Q: What surface of the target does this binder cover? The target is a DUF4265 domain-containing protein from Bacteroidota, and the binder is a 77-residue minibinder.

Target: MEKQEVKIWVYDKREKSTTTFYVEQLSENKFRMTDNDLFNCRLTKGTEFETRINNDGHHEIIKIIKESDFITRRFFLSPQYKESDYRVLGDELMNRGGFWQVDFGGIATVNIPKNFEFDVDQVMKELDLNLTEIID

Starting binder: SYRDRVIEYLKEVAFQVIEEDEELSEEDKEFLRKLVEEDGPEIFVELGLEDLDNQFISLEGLKELFSEYLHKKVAEN

Predicted complex (target, then binder):
């Protein structure tokens, strides 16, 4: 069965704003994140959530129904490295079954499947990259 | 918090745009520094940076977006 990525409008009561999400539709009101949300650290690739439609016709998340099957880590990119150095890291991650996303040109999110042996720290060491991890 | 770290990064980029600008007076730059420091999160929301469509923007594109916004604010001041 072919998977479909869709764009939905999601209202965040805390921020009182509506933003777009790219998701895989699982059912009428259940979705899976296909990308990582930079501002909401719980909404990472693979996270599944349930919504309701509000009075404006937009989705509101009412609960997280399944945590992501990925291990997710985030890093600040360092100006001491060239863009080509970061491209090599991203390519290595993607080739090994991971996912790599860079936001605002300076924040990288790495998604590693939990059932794969993939050591981001070893890859960074092999590439001689020393990036600051964003831990919270 | 993680959100605070993202906001701090965005403020740092905005401050860099202000300092590197060659056309603004020091008075205008001081106005903009206060604007970013005090109203940064509101600026980022106004620019739509919390929308996933806009998060893939390159660093160069982000700087251009900030520059356009900040020059508009100077003109409105």
């Amino acid at each position: 069965m072919e998977k479909q990525e869709v764009k939905i409008w999601v209202y965040d009561k805390r921020e009182k704003s509506t933003t777009t999400f790219y998701v895989e539709q699982l059912s009428e009101n259940k979705f899976r994140m296909t990308d990582n949300d930079l501002f909401n650290c719980r909404l990472t690739k693979g996270t599944e959530f349930e919504t309701r439609i509000n009075n404006d016709g937009h989705h509101e998340i009412i609960k997280i129904i399944k945590e992501s099957d990925f291990i997710t880590r985030r890093f600040f990119l360092s100006p001491q490295y060239k863009e080509s150095d970061y491209r090599v890291l991203g390519d290595e991650l993607m080739n090994r079954g991971g996912f790599w996303q860079v936001d605002f040109g300076g924040i990288a999110t790495v998604n590693i499947p939990k059932n794969f042996e993939f050591d981001v720290d070893q890859v960074m060491k092999e590439l001689d990259l020393n990036l600051t991890e964003i831990i919270d | 918090s993680y959100r605070d770290r993202v906001i701090e990064y965005l403020k740092e980029v905005a401050f860099q745009v202000i300092e590197e600008d060659e056309e603004l007076s020091e008075e205008d730059k001081e106005f903009l520094r206060k604007l970013v420091e005090e109203d940064g999160p509101e600026i980022f929301v106004e620019l739509g940076l919390e929308d996933l469509d806009n998060q893939f923007i390159s660093l160069e594109g982000l700087k251009e977006l900030f520059s356009e916004y900040l020059h508009k604010k100077v003109a409105e001041n």

A: It covers several strands and their neighbouring loops. The target's Leu38, Phe39, Phe76, Phe104 and Ile107 form a hydrophobic patch under the binder's first helix. A long binder loop runs from that patch to more polar ground around the target's Thr19, Thr20 and Tyr22. All structures and binding changes here are computed from modelled interfaces, and none is measured.

Q: What happens with Ser1→Arg at the binder's N-terminus and Leu10→Phe in its first helix?

A: The variant is far less likely to bind, by the model, and has no reliable pose. Ser1 only grazes the target's Asp136, while Leu10 rests against its Phe39 and Phe104. A rigid ring may crowd those aromatics, though the two mutations are not separated. The starting design stays.

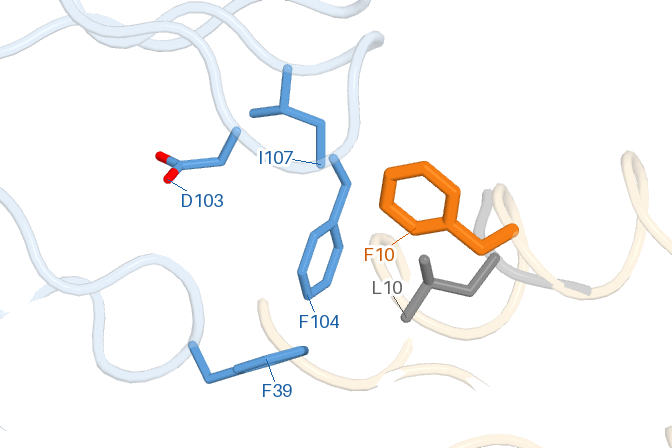
Leu10→Phe beside the target's Phe39 and Phe104, with the old side chain gray, the new one orange and target residues blue. Dashes in these pictures mark polar contacts in a single prediction; a bond that most other predictions lack is treated as absent in the text.

Q: How about Tyr9→Gln in the first helix with Leu62→Tyr in the third?

A: Predicted binding is much weaker, with no dependable structure to inspect. Tyr9 lies against the target's Phe76, Gly106 and Ile107 and hydrogen-bonds to the backbone of Phe104 and Gly106. Leu62 also touches that Phe104. Glutamine probably cannot replace the ring's packing, and a tyrosine at 62 may be too bulky. Neither is kept.

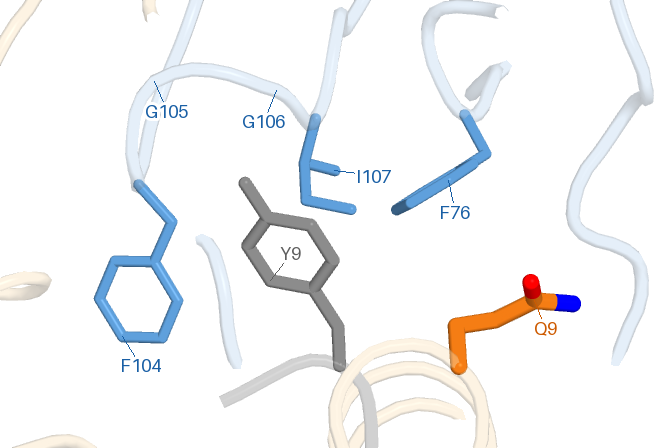
Tyr9→Gln with the target's Phe76, Phe104, Gly106 and Ile107.

Q: And Tyr9→Ala with Ser58→Asn in the long loop?

A: This comes out far behind the start in the prediction, again without a trustworthy pose. Ser58 merely brushes the target's Phe104 and Gly105, so the likelier cause is alanine, which removes both the ring and the hydroxyl of Tyr9.

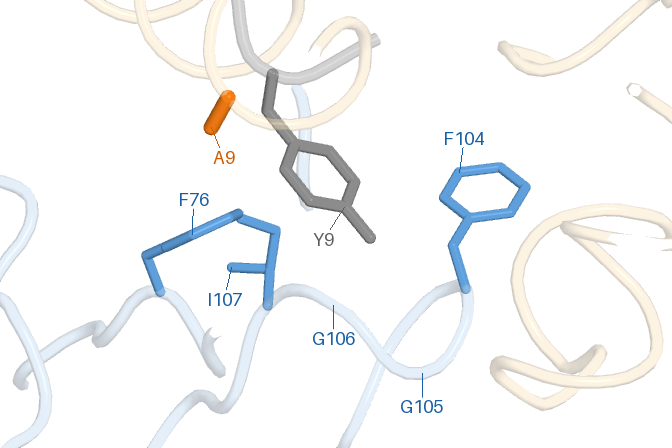
Tyr9→Ala among the target's Phe76, Phe104, Gly106 and Ile107.

Q: What does Tyr2→Met do in the first helix?

A: It is predicted to be beneficial and gives the best design so far. Methionine keeps tyrosine's packing against the target's Cys41, Arg74 and Ile134, but gives up hydrogen bonds to Arg74 and the Leu38 backbone. Meanwhile the binder's Val6 and Tyr9 reach the target's Phe104, and binder Arg3 reaches target Phe39. A slimmer, flexible side chain may let the helix settle onto the hydrophobic patch.

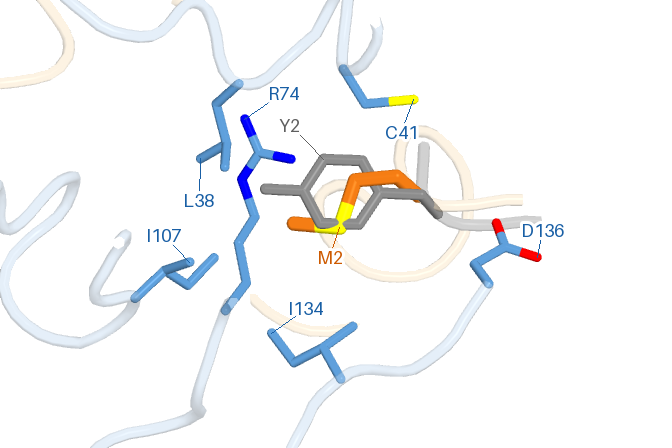
Tyr2→Met near the target's Leu38, Cys41, Arg74 and Ile134.

Q: With Met2 in place, what about Pro41→Glu in the second helix and Phe56→Lys in the loop?

A: The pair comes out ahead in the prediction, and both join the best design so far. Lys56 trades phenylalanine's contact with the target's Gln101 for a salt bridge to its Asp35. Pro41 has no stable contact, while Glu41 approaches the like-charged Glu15 of the target. The salt bridge is the more plausible benefit, although it is not isolated.

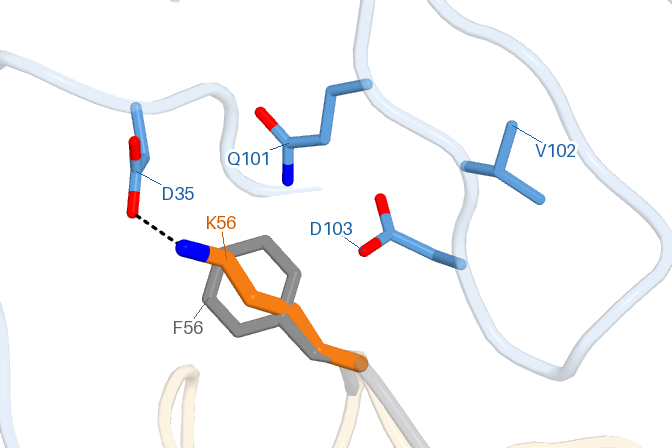
Phe56→Lys with the target's Asp35 and Gln101.

Q: How do the loop mutations Gln55→Ser and Lys56→Tyr fare?

A: Together they are predicted to be neutral, and are not kept. Serine loses glutamine's contact with the target's Phe39, but hydrogen-bonds to its Asp103 and retains the backbone pairing with its Phe104. Tyr56 replaces the salt bridge to target Asp35 with a hydrogen bond and leans on Gln101. The exchanges may balance.

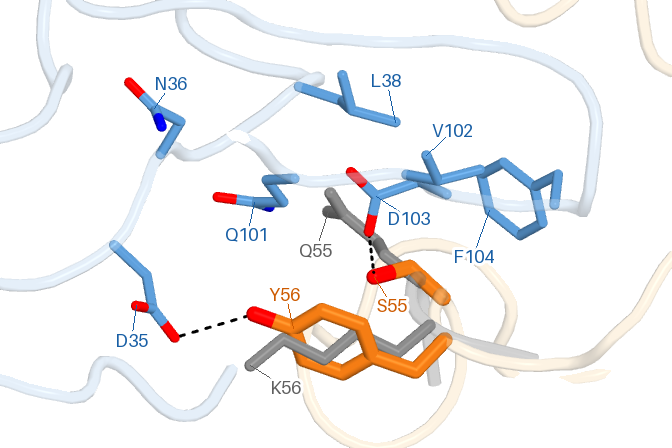
Gln55→Ser and Lys56→Tyr beside the target's Asp35, Gln101, Asp103 and Phe104.

Q: What of Arg5→Tyr in the first helix with Asp51→Asn in the loop?

A: Predicted binding is about the same, so the best design so far stands. Tyrosine covers the target's Phe76 and Ile134 as arginine does. Asparagine, like aspartate, hydrogen-bonds to the target's Thr20, here through that residue's backbone. Each seems to do its predecessor's job.

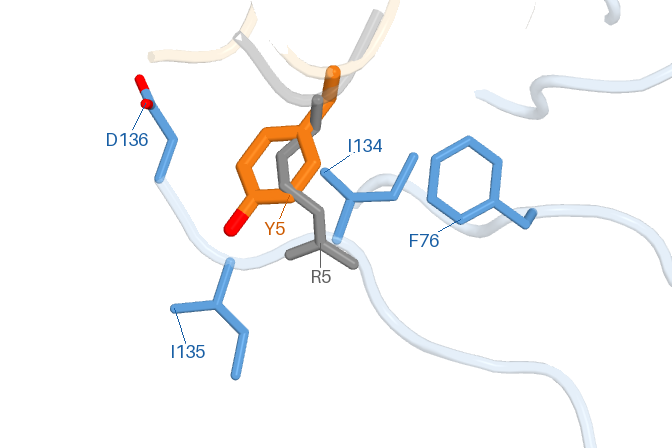
Arg5→Tyr with the target's Phe76 and Ile134.

Q: And Gln55→His alone?

A: It is predicted to be deleterious, so glutamine stays. Histidine meets the same target residues, Phe39, Asp103 and Phe104, so the local contacts do not explain the drop. Elsewhere, despite some new polar bonds, binder Arg3 loses its salt bridge to target Glu15 and binder Glu50 leaves target Phe39. The cost may lie in that rearrangement.

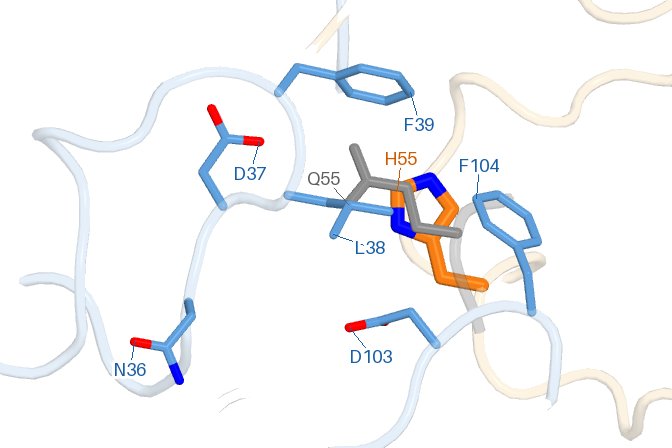
Gln55→His near the target's Phe39, Asp103 and Phe104.

Q: What follows from Asp51→Gly with Leu62→Ile?

A: The variant falls behind in the prediction and is set aside. Glycine drops the hydrogen bond to the target's Thr20, while isoleucine still touches its Phe104. The binder's Arg3 and Arg5 also lose the target's Glu15 and Phe76, respectively. Either a looser loop or a β-branched residue in the third helix could be responsible.

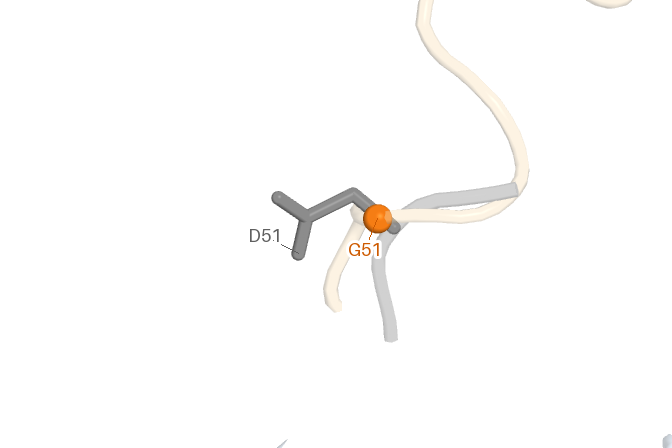
Asp51→Gly, with the old binder laid onto the new pose and no target residue near enough to draw.

Q: How about Ser1→Asn with Lys56→Glu?

A: Predicted binding is weaker, and neither is kept. The salt bridge to the target's Asp35 disappears, and glutamate finds no lasting partner, plausibly because the two acids repel. Binder position 1 also loses the backbone hydrogen bond it makes to target Asp136 in the best design so far, and binder Gln55 stops packing against target Phe104, so charge may not be the whole story.

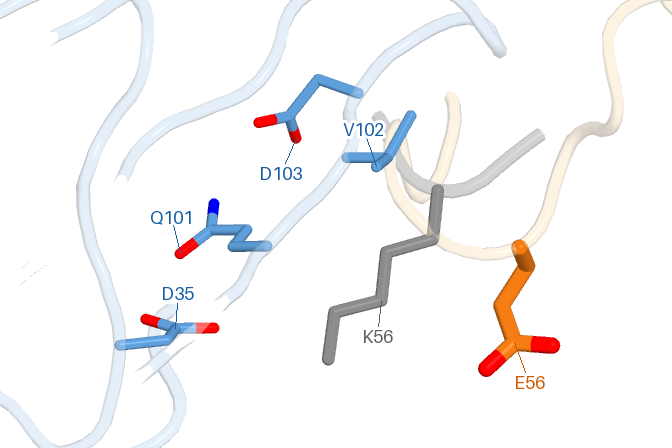
Lys56→Glu beside the target's Asp35 and Asp103.

Q: What about Asp53→Pro and Ile57→Glu, both in the loop?

A: By the model, this variant is less likely to bind, so it is dropped. Proline gives up aspartate's salt bridge to the target's Lys7 and its contacts with Tyr22. Glu57 makes backbone hydrogen bonds to the target's Phe104 and Gly105, but loses isoleucine's packing against Phe104. A carboxylate probably suits that ring poorly, and proline may also constrain the loop.

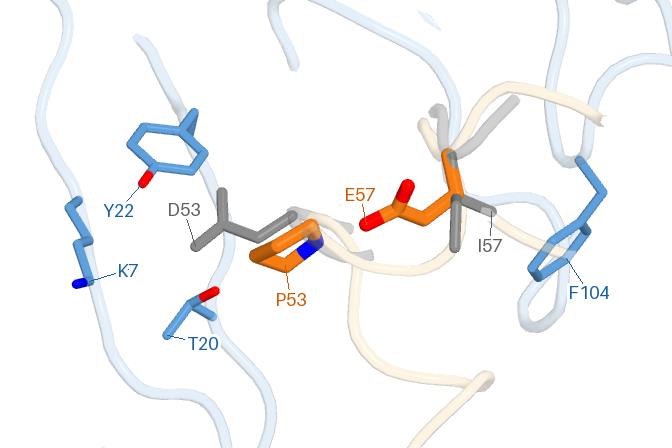
Asp53→Pro and Ile57→Glu with the target's Lys7, Tyr22 and Phe104.

Q: And Asp53→Thr with Leu59→Gly in the third helix?

A: They come out level in the prediction and are not carried forward. Threonine stays against the target's Tyr22, without the hydrogen bond to it or the salt bridge to Lys7, which suggests those bonds are dispensable. Binder position 59 only skims the target's Phe104 and Gly105 with either residue.

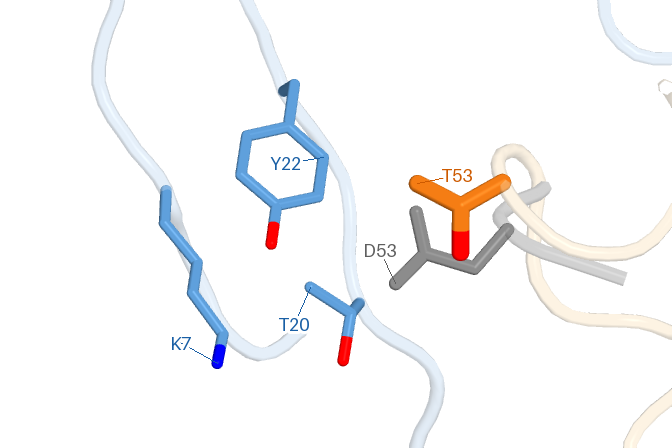
Asp53→Thr near the target's Lys7, Thr20 and Tyr22.

Q: What do Met2→Leu and Gln55→Tyr do?

A: Predicted binding hardly moves, so Met2 and Gln55 remain. Leucine keeps the target's Leu38 and Arg74 but trades packing against Cys41 and Ile134 for Asp136. Tyr55 adds hydrogen bonds to the target's Asp37 and Leu38 backbone, while binder Leu62 slips off target Phe104. Gains and losses may cancel.

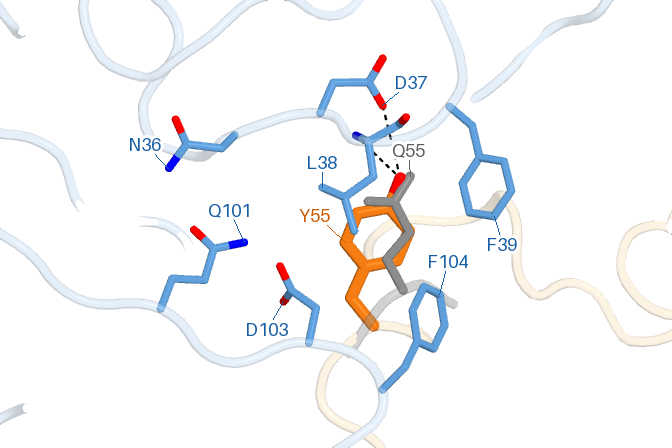
Gln55→Tyr among the target's Asp37, Leu38, Phe39 and Phe104.

Q: How does Arg5→Tyr fare with Gln55→Trp?

A: The pair is predicted to be deleterious and is not kept. Tyr5 again covers the target's Phe76 and Ile134, and tryptophan spreads onto its Asp37 and Leu38. However, the binder's Arg3 and Lys56 lose their salt bridges to target Glu15 and Asp35. Since Tyr5 also appears in a neutral variant, tryptophan is the likelier cause, perhaps by shifting the loop.

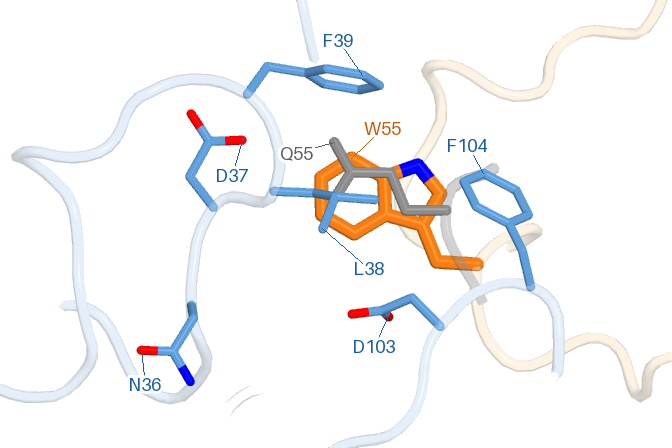
Gln55→Trp with the target's Asp37, Leu38, Phe39 and Phe104.

Q: What about Asp51→Asn by itself?

A: It is predicted to be neutral, and aspartate stays. Asparagine keeps the hydrogen bond to the target's Thr20 and touches its Thr19, so the negative charge seems unnecessary.

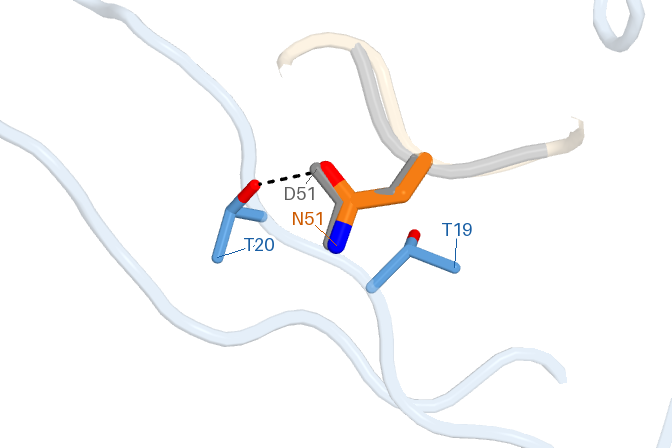
Asp51→Asn beside the target's Thr19 and Thr20.

Q: And Asp51→Thr?

A: The prediction is essentially unchanged, and the best design so far holds. Threonine scarcely reaches the target's Thr19 and Thr20, implying that aspartate's hydrogen bond there contributes little.

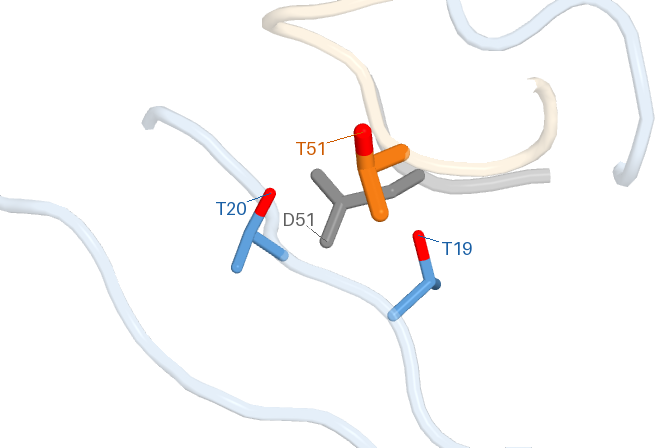
Asp51→Thr with the target's Thr19 and Thr20.

Q: What happens with Asp51→Gln and Asp53→Glu?

A: Predicted binding is stronger, and both are kept. Gln51 leaves the target's Thr20 to hydrogen-bond to the Thr18 backbone and rest against Thr19. Glu53 leaves the target's Lys7 and Tyr22 for hydrogen bonds to Thr19 and the Thr20 backbone. Between them, the backbone of binder Leu52 also bonds to Thr19. The longer side chains may fit the loop better along this strand, though neither can take the credit alone.

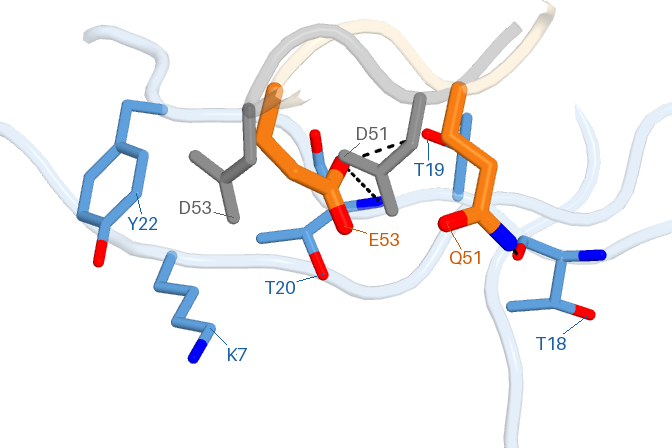
Asp51→Gln and Asp53→Glu near the target's Thr18, Thr19 and Thr20.

Q: Which design ranks highest overall?

A: The one carrying Tyr2→Met, Pro41→Glu, Asp51→Gln, Asp53→Glu and Phe56→Lys. It comes out far ahead of the start in the prediction, with a confidently modelled interface.

Final binder: SMRDRVIEYLKEVAFQVIEEDEELSEEDKEFLRKLVEEDGEEIFVELGLEQLENQKISLEGLKELFSEYLHKKVAEN

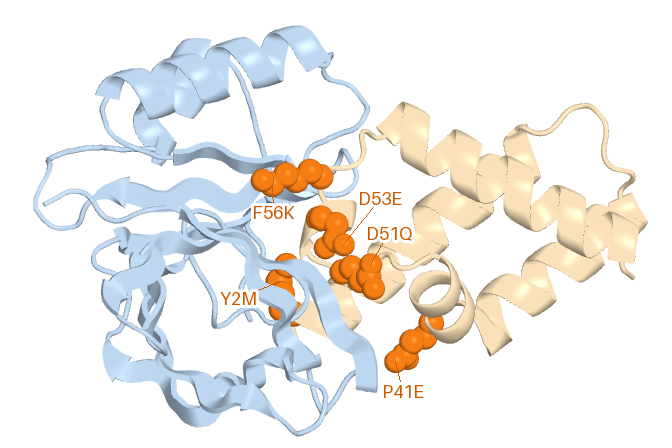
The final complex, with the target pale blue, the binder pale orange and side chains that differ from the start as orange spheres.

Q: What does this target want from a binder?

A: The predictions favor hydrophobic cover for the target's Phe39, Phe104 and their neighbours, supplied by the binder's Val6, Tyr9, Leu10, Leu49, Ile57 and Leu62. Tyr9 offers both a ring and hydrogen bonds to the target backbone. At binder position 2, methionine is favored over tyrosine, and leucine appears tolerated.

Around that core, they favor a partner for the target's Asp35 at binder position 56, such as lysine, and the longer polar pair Gln51 and Glu53 along the target's threonine-rich strand. Glutamine suits binder position 55, where serine and tyrosine appear in neutral variants, so size alone does not set the preference.

They argue against histidine at binder position 55 and, less certainly because these mutations come in pairs, against replacing Tyr9, phenylalanine at 10, tryptophan at 55, glutamate at 56 or 57, glycine at 51 and proline at 53.